Designing a nanobody against NGK_2254

A protein surface that combines helix, strand and loop poses a mixed chemical problem. Its hydrocarbon side chains favor burial, while its charged groups and backbone amides need new partners when they lose their water. The site considered here, on the UPF0102 protein NGK_2254 from Neisseria gonorrhoeae, is such a surface.

The target sequence is: MRLNHKQGTAGEDAALAFLQSQGCTLLARNWHCAYGEIDLIVKNGGMILFVEVKYRKNQRFGGAAYSISPSKLLKLQRSVEYYLQQNRLTNVPCRLDAVLIEGNRPPEWIKNITG

The starting nanobody is: QVQLVESGGGLVQAGDSLRLSCAASGRFLFLKMRAWFRQAPGKEREFVAAIEVDEDIPYYADSVRGRFTISKDNAKNTVNLRMNSLKSEDTAIYYCAAQGLNFRKWIKNEEFYNYWGQGTQVTVSS

Predicted starting complex, target first:
Amino acid sequence: MRLNHKQGTAGEDAALAFLQSQGCTLLARNWHCAYGEIDLIVKNGGMILFVEVKYRKNQRFGGAAYSISPSKLLKLQRSVEYYLQQNRLTNVPCRLDAVLIEGNRPPEWIKNITG
Amino acid sequence: QVQLVESGGGLVQAGDSLRLSCAASGRFLFLKMRAWFRQAPGKEREFVAAIEVDEDIPYYADSVRGRFTISKDNAKNTVNLRMNSLKSEDTAIYYCAAQGLNFRKWIKNEEFYNYWGQGTQVTVSS
Repeated sequence: MRLNHKQGTAGEDAALAFLQSQGCTLLARNWHCAYGEIDLIVKNGGMILFVEVKYRKNQRFGGAAYSISPSKLLKLQRSVEYYLQQNRLTNVPCRLDAVLIEGNRPPEWIKNITG
Repeated sequence: QVQLVESGGGLVQAGDSLRLSCAASGRFLFLKMRAWFRQAPGKEREFVAAIEVDEDIPYYADSVRGRFTISKDNAKNTVNLRMNSLKSEDTAIYYCAAQGLNFRKWIKNEEFYNYWGQGTQVTVSS
């Protein structure tokens, strides 16, 4: 049994449950393509949210929404564009968000990590 | 599958005006930011202007503000750059570019534009 895998799944479970409590609906989880992966893809009203789940084991995490690296954002952009093409989604409102998970503390939702 | 094609470049005299156009085509067009960059001989490519497609909000480099106007044609997937009061310093290859998503924080960073045209030459003589 791989304990770190179960802890990662638990963090994603918590993030998804939190987003669902806020009115979001799951579209895809752990979606993977040639350019990378997207932790959670949810629908919030008419908007599709591409959500990065972040864990509190990274010391560079202070100021949460502003600490995601440009190289990570570029990979997310390519993965998002691939998802939208594969699902033939044009002119759909989209946003990249993050959800911060730290132990048993309430999840923190960081909206619009691209600007 | 997205293609950007510039047109309207050419040779003009200082003080003249010129209008560049950028047509976008592709099966599933999904472009939220449209921009112009330029590259003068021996220089790095630099930001000129951008427009947020959904909000119709323009942005300009300081060197062109007040002289250049970016606009979009709502129905034709075309973005235009009207360049007035041209100077010899405006001589460059002009590239249109686009972001699939709106990366407004990085609007001036060419690495955040996934789609590029081939460029069109603008030459301003005295």

All structures and effects on binding described here are computed predictions, not measurements. Residues are numbered sequentially along each chain, not by an antibody convention, and CDR1 and CDR3 are the nanobody's first and third binding loops. Each variant is made from, and compared with, the baseline, meaning the best design so far.

The first variant carries K32Q in CDR1. The starting design has no reliable placement on the target, so the lysine has no assignable contacts. It seems that K32Q is unfavorable to predicted binding, and the baseline stays. The variant cannot be placed reliably either, leaving no structural explanation.

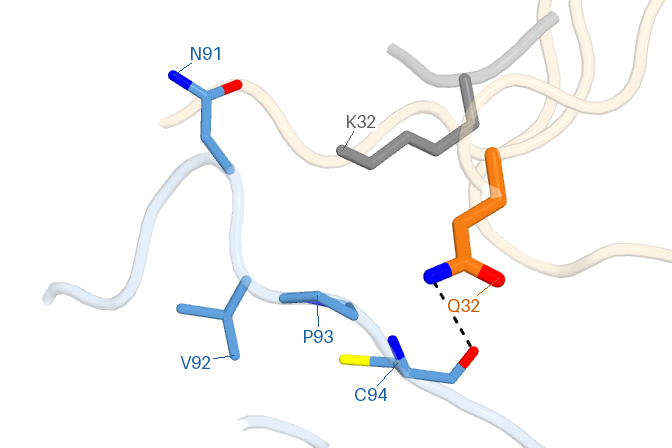
K32Q is shown near target N91, V92, P93 and C94, with the old side chain gray, the new one orange and target residues blue. Dashes in these pictures mark polar contacts in a single prediction; the text goes by what most predictions agree on, which may be fewer bonds.

G100I replaces a CDR3 glycine, also without assignable contacts. For this variant, the interface is predicted to bind better, and it becomes the baseline. The nanobody now adopts a definite position, with its I100 against target E81. Isoleucine may cover the hydrocarbon stem of that glutamate, and its branching near the backbone may also restrain a loop that glycine leaves flexible.

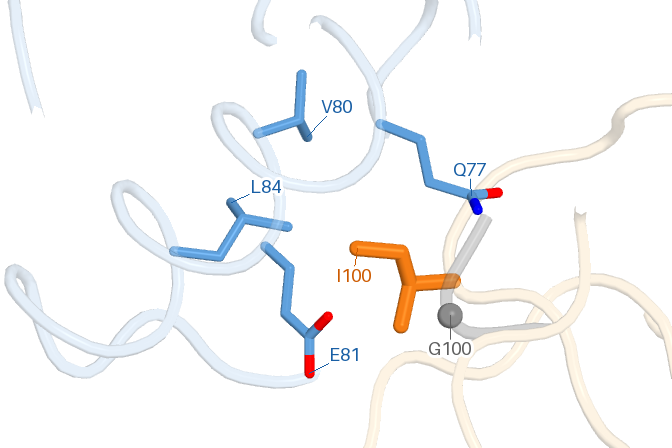
G100I is shown with target Q77, V80, E81 and L84.

I100Y exchanges that isoleucine, which rests on target E81, for tyrosine. Predicted binding deteriorates, so isoleucine stays. The complex loses its well-defined arrangement, perhaps because a long, rigid ring does not fit so close to the target helix.

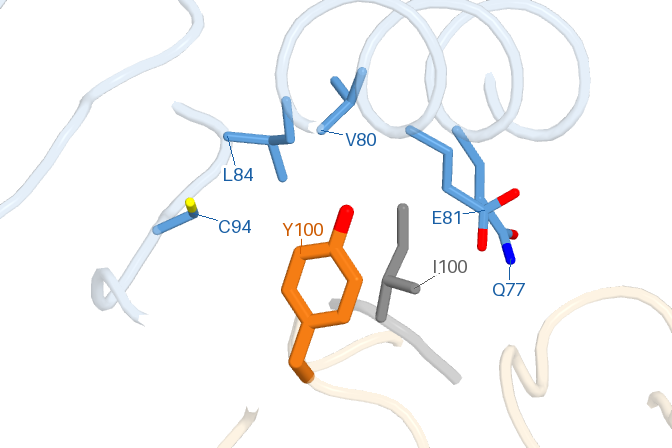
I100Y is shown with target Q77, V80, E81, L84 and C94.

F30Y adds a hydroxyl to a CDR1 ring that lies against target N91. The mutation appears favorable to predicted binding and joins the baseline. Y30 extends along the target loop across N91, V92 and P93. Elsewhere, binder L29 meets target L84, binder K32 hydrogen-bonds to the backbone of target C94, and binder L101 reaches target R95, while binder F112 leaves target L73. A ring with a polar tip may suit this partly polar loop and help its neighbors settle.

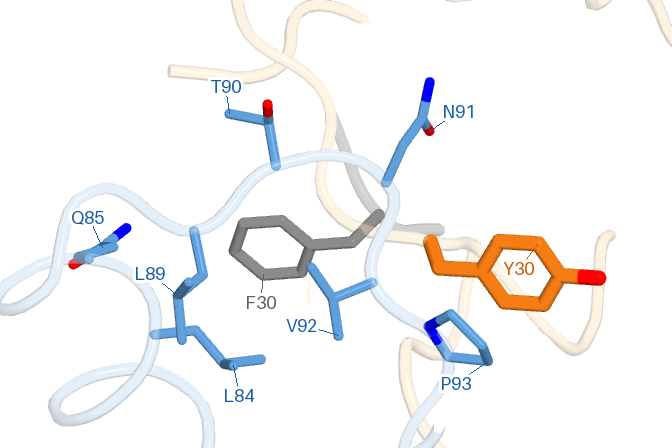
F30Y is shown with the target loop from L89 to P93.

F103S removes a CDR3 ring that touches target L73, Q77 and T114. The modelled interface binds worse, and the mutation is dropped. Serine hydrogen-bonds to target Q77, but the ring's packing disappears, as does a backbone hydrogen bond between binder R104 and target T114. The new polar contact probably cannot repay the loss of a large group bridging the target's helix and terminal loop.

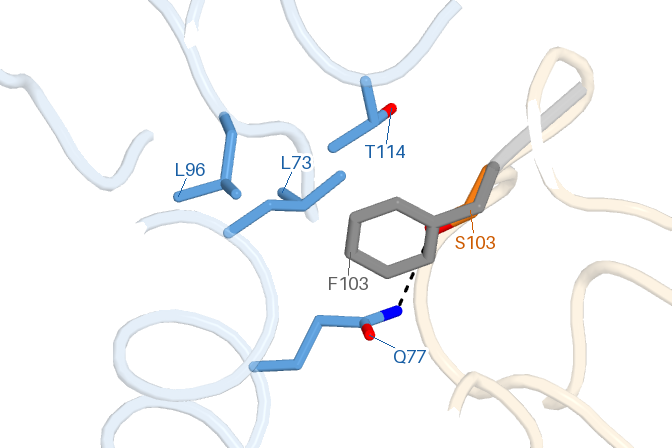
F103S is shown with target L73, Q77, L96 and T114.

N102W/F103S combines the same ring removal with replacement of binder N102, which forms a backbone hydrogen bond with target T114. Computed binding deteriorates sharply, and neither mutation is kept. No dependable arrangement remains. Since F103S alone is less damaging, the tryptophan probably adds to the harm, although it is not tested by itself.

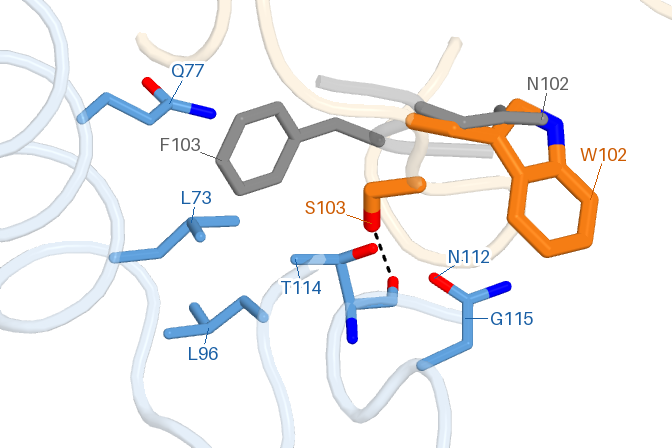
N102W/F103S is shown with target L73, Q77, L96, N112, T114 and G115.

K32Q now enters a baseline containing F30Y/G100I, in which the lysine hydrogen-bonds to the backbone of target C94. Here it seems favorable to predicted binding, and it is carried forward. Glutamine preserves that bond. Binder K105 and W106 gain contacts with target G115 and T114, respectively, and binder N114 hydrogen-bonds to target Q77. A neutral amide may be cheaper than a charge to bury against the strand. That advantage would require an already seated loop, which could explain why it is absent in the starting design.

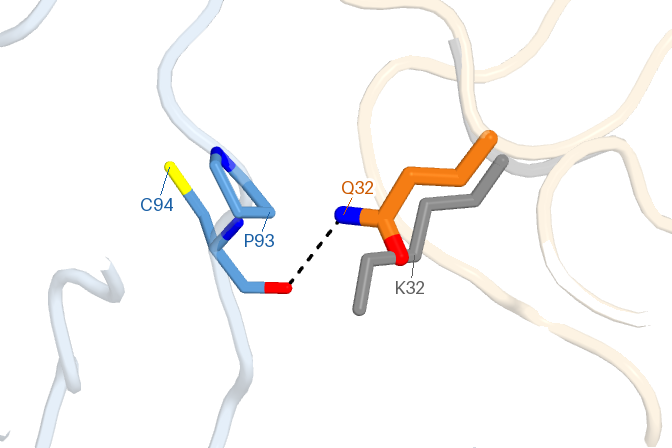
K32Q is shown with target P93 and C94.

F112W enlarges a CDR3 ring that, in this baseline, sits on target P70, L73 and L74. The interface is predicted to bind far worse, so phenylalanine remains. Tryptophan touches the same residues, but binder F103 loses contact with target L73. The larger ring may crowd a hydrophobic patch that the two binder side chains share.

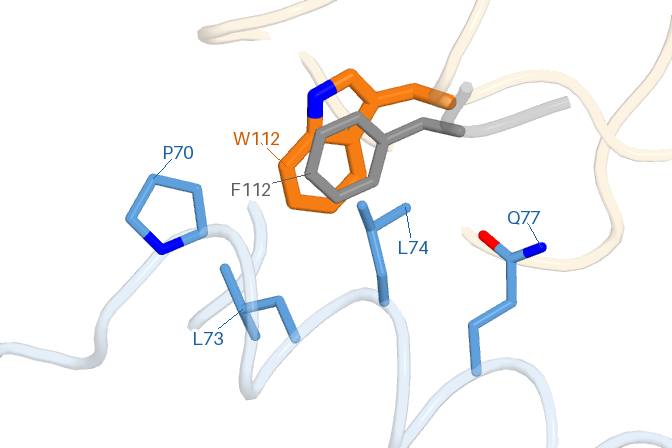
F112W is shown with target P70, L73, L74 and Q77.

I100T puts a polar, similarly branched residue in place of the isoleucine on target E81. Predicted binding persists about unchanged, and the baseline keeps isoleucine. Threonine hydrogen-bonds to target Q77 and E81, while target T114 loses its backbone bond with binder R104 and its contact with binder W106. These gains and losses may cancel. Taken with glycine and tyrosine, the result suggests that compact, branched shape matters more here than polarity.

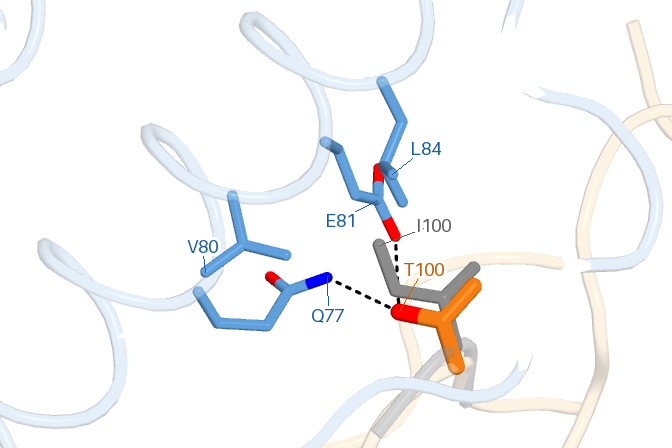
I100T is shown with target Q77, V80, E81 and L84.

F103E/K105Q replaces both the ring touching target L73, Q77 and T114 and the lysine lying against target G115. The pair appears strongly unfavorable to predicted binding and is discarded. The nanobody can no longer be positioned with confidence. Putting a charge where a hydrophobic ring packs is a plausible cause, consistent with F103S, but the two mutations' effects cannot be separated.

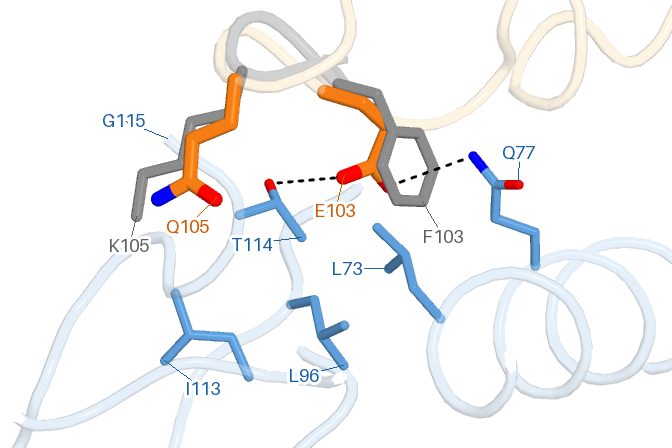
F103E/K105Q is shown with target L73, Q77, L96, T114 and G115.

F112L swaps the ring on target P70, L73 and L74 for a smaller hydrocarbon. The modelled interface binds about as well as before, and the baseline is unchanged. Leucine holds target L73 and L74 but misses P70, while binder K105 gains a hydrogen bond to the backbone of target I113. In this setting, partial nonpolar coverage seems sufficient, possibly helped by that new bond.

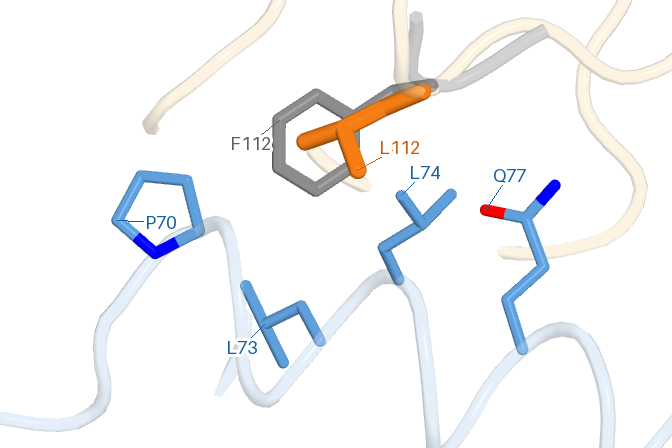
F112L is shown with target P70, L73, L74 and Q77.

N114H alters a CDR3 asparagine that hydrogen-bonds to target Q77 and E81. Binding is expected to deteriorate, so asparagine is retained. Histidine lies against both target residues and keeps the bond to E81, but loses the one to Q77. The small amide probably has better geometry for bridging these neighbors, which sit a helical turn apart.

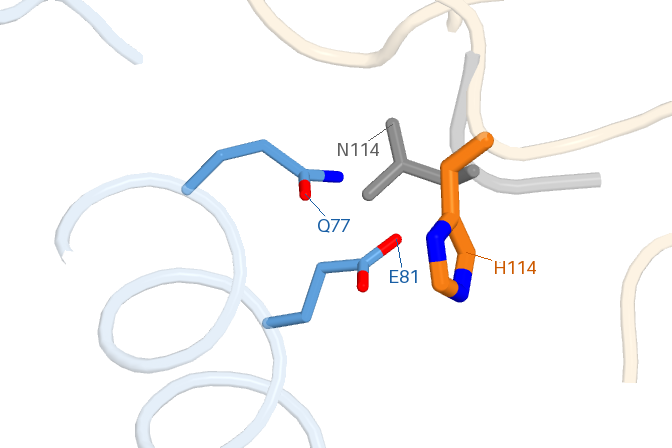
N114H is shown with target Q77 and E81.

L101H/F112Y changes the leucine nestled among target V80, C94, R95 and L96, together with the ring on target P70, L73 and L74. The combination seems highly unfavorable to predicted binding and is not adopted. It yields no trustworthy placement. Both mutations bring polar atoms to largely nonpolar contacts, so either or both could be responsible.

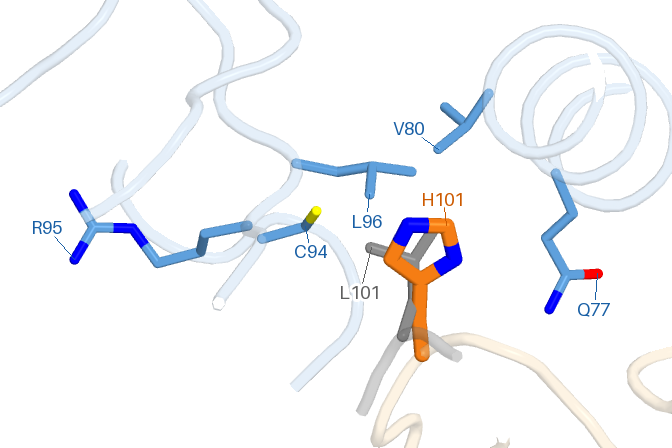
L101H is shown with target Q77, V80, C94, R95 and L96.

F28Q/R104E changes both loops. Binder F28 only grazes target L89 and T90, while binder R104 touches target G115 and shares a backbone hydrogen bond with target T114. The interface is predicted to bind better, and both mutations enter the baseline. The backbone of Q28 now bonds to that of target N91, whereas E104 makes only glancing contact with target T114 and G115. Binder R27 gains a hydrogen bond to the backbone of target L84, and binder Q99 gains one to target Q77, although some packing on target L74 and R95 is lost. Better seating of CDR1 may outweigh the losses, but neither mutation can be credited alone.

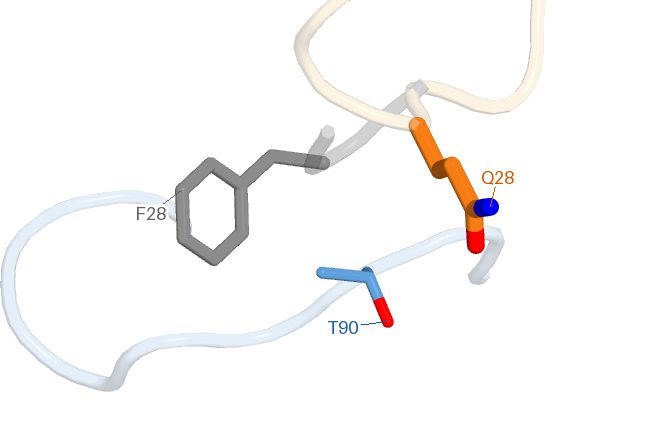
F28Q is shown near target T90, with the old binder superimposed on the new pose.

F112Y, on its own, adds a hydroxyl to the ring that now contacts target P70 and L74. Predicted binding deteriorates greatly, and the baseline stands. Tyrosine hydrogen-bonds to the backbone of target I68 and lies against I68, S69, P70 and L73, leaving L74. Binder I100 also moves from target E81 to Q77. Accommodating the hydroxyl may pull the interface out of register, so a new hydrogen bond need not be a net gain.

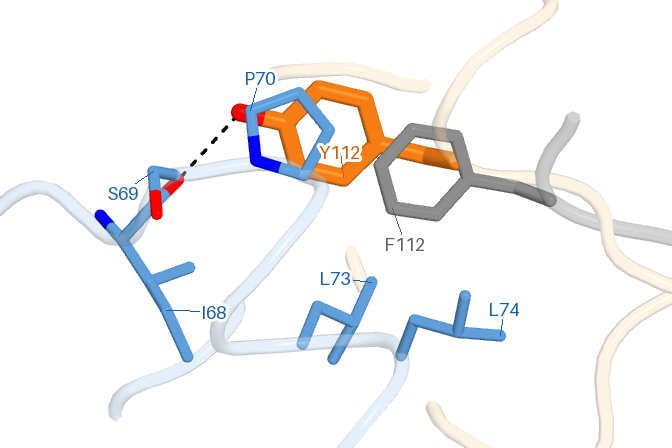
F112Y is shown with target I68, S69, P70, L73 and L74.

F112P replaces the same ring on target P70 and L74 with proline. This appears very unfavorable to predicted binding and is set aside. No convincing complex emerges. Proline has little reach and constrains the backbone, so it may both uncover the patch and distort CDR3.

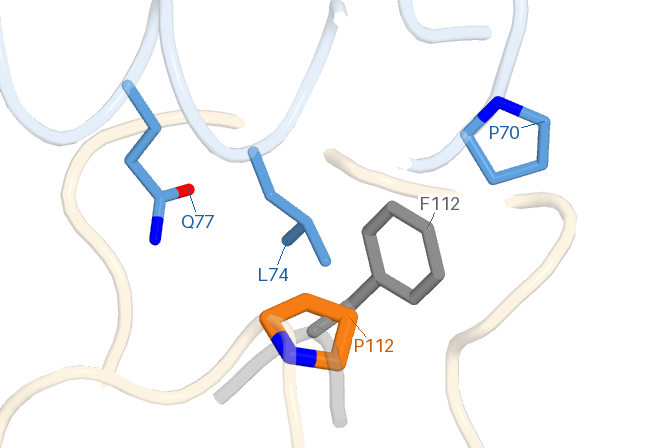
F112P is shown with target P70, L74 and Q77.

F112L returns in the baseline containing F28Q/R104E, where the ring touches target P70 and L74. The modelled interface binds worse, and phenylalanine stays. Leucine again contacts target L73 and L74, but this time binder R27 loses its bond to target L84 and binder F103 leaves target T114. The earlier tolerance of leucine apparently depends on the surrounding interface.

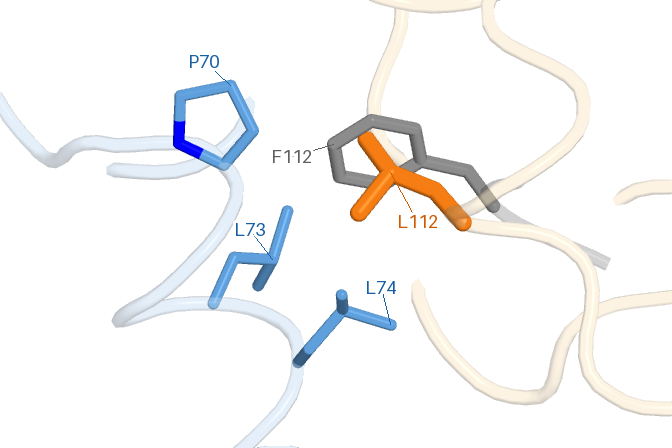
F112L is shown with target P70, L73 and L74.

The best design overall carries F28Q/F30Y/K32Q/G100I/R104E. It has a confidently modelled interface and is predicted to bind far better than the starting nanobody.

Its sequence is: QVQLVESGGGLVQAGDSLRLSCAASGRQLYLQMRAWFRQAPGKEREFVAAIEVDEDIPYYADSVRGRFTISKDNAKNTVNLRMNSLKSEDTAIYYCAAQILNFEKWIKNEEFYNYWGQGTQVTVSS

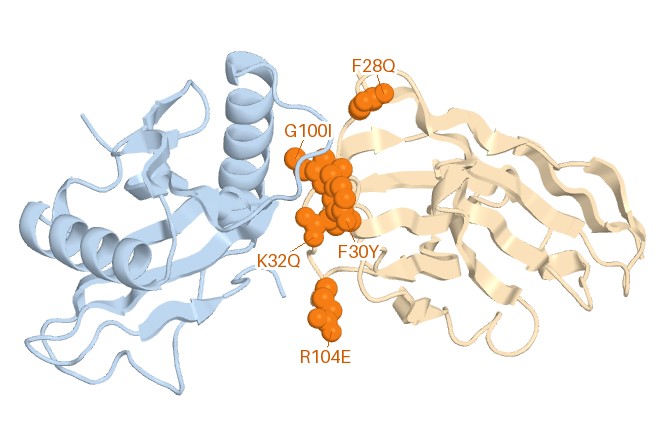
The whole final complex is shown with the target pale blue, the binder pale orange and side chains that differ from the start as orange spheres.

The predictions favor a binder that covers the target's nonpolar surface with closely fitted hydrophobic side chains. Binder F103, W106 and F112 share the patch formed by target P70, L73 and L74, while binder L101 reaches target C94 and L96 on the strand. Binder position 112 is best served by phenylalanine, with leucine tolerated in only one background. Position 100 favors a compact, branched residue, isoleucine or threonine, beside target E81.

Around this packing, the predictions favor mostly neutral hydrogen-bonding groups. Binder Q99, N114 and Y115 supply partners for the target's Q77 and E81. In CDR1, Y30 lies along target N91 to P93, and binder R27, Q28 and Q32 engage the target backbone at L84, N91 and C94. The roles of binder R27, Q99, W106 and Y115 rest on modelled contacts alone, since none is mutated.

The predictions disfavor glycine or tyrosine at binder position 100, loss of the ring at 103, histidine at 114, and tryptophan, tyrosine or proline at 112. Above all, they argue against gaining a hydrogen bond at the expense of well-fitted hydrophobic packing.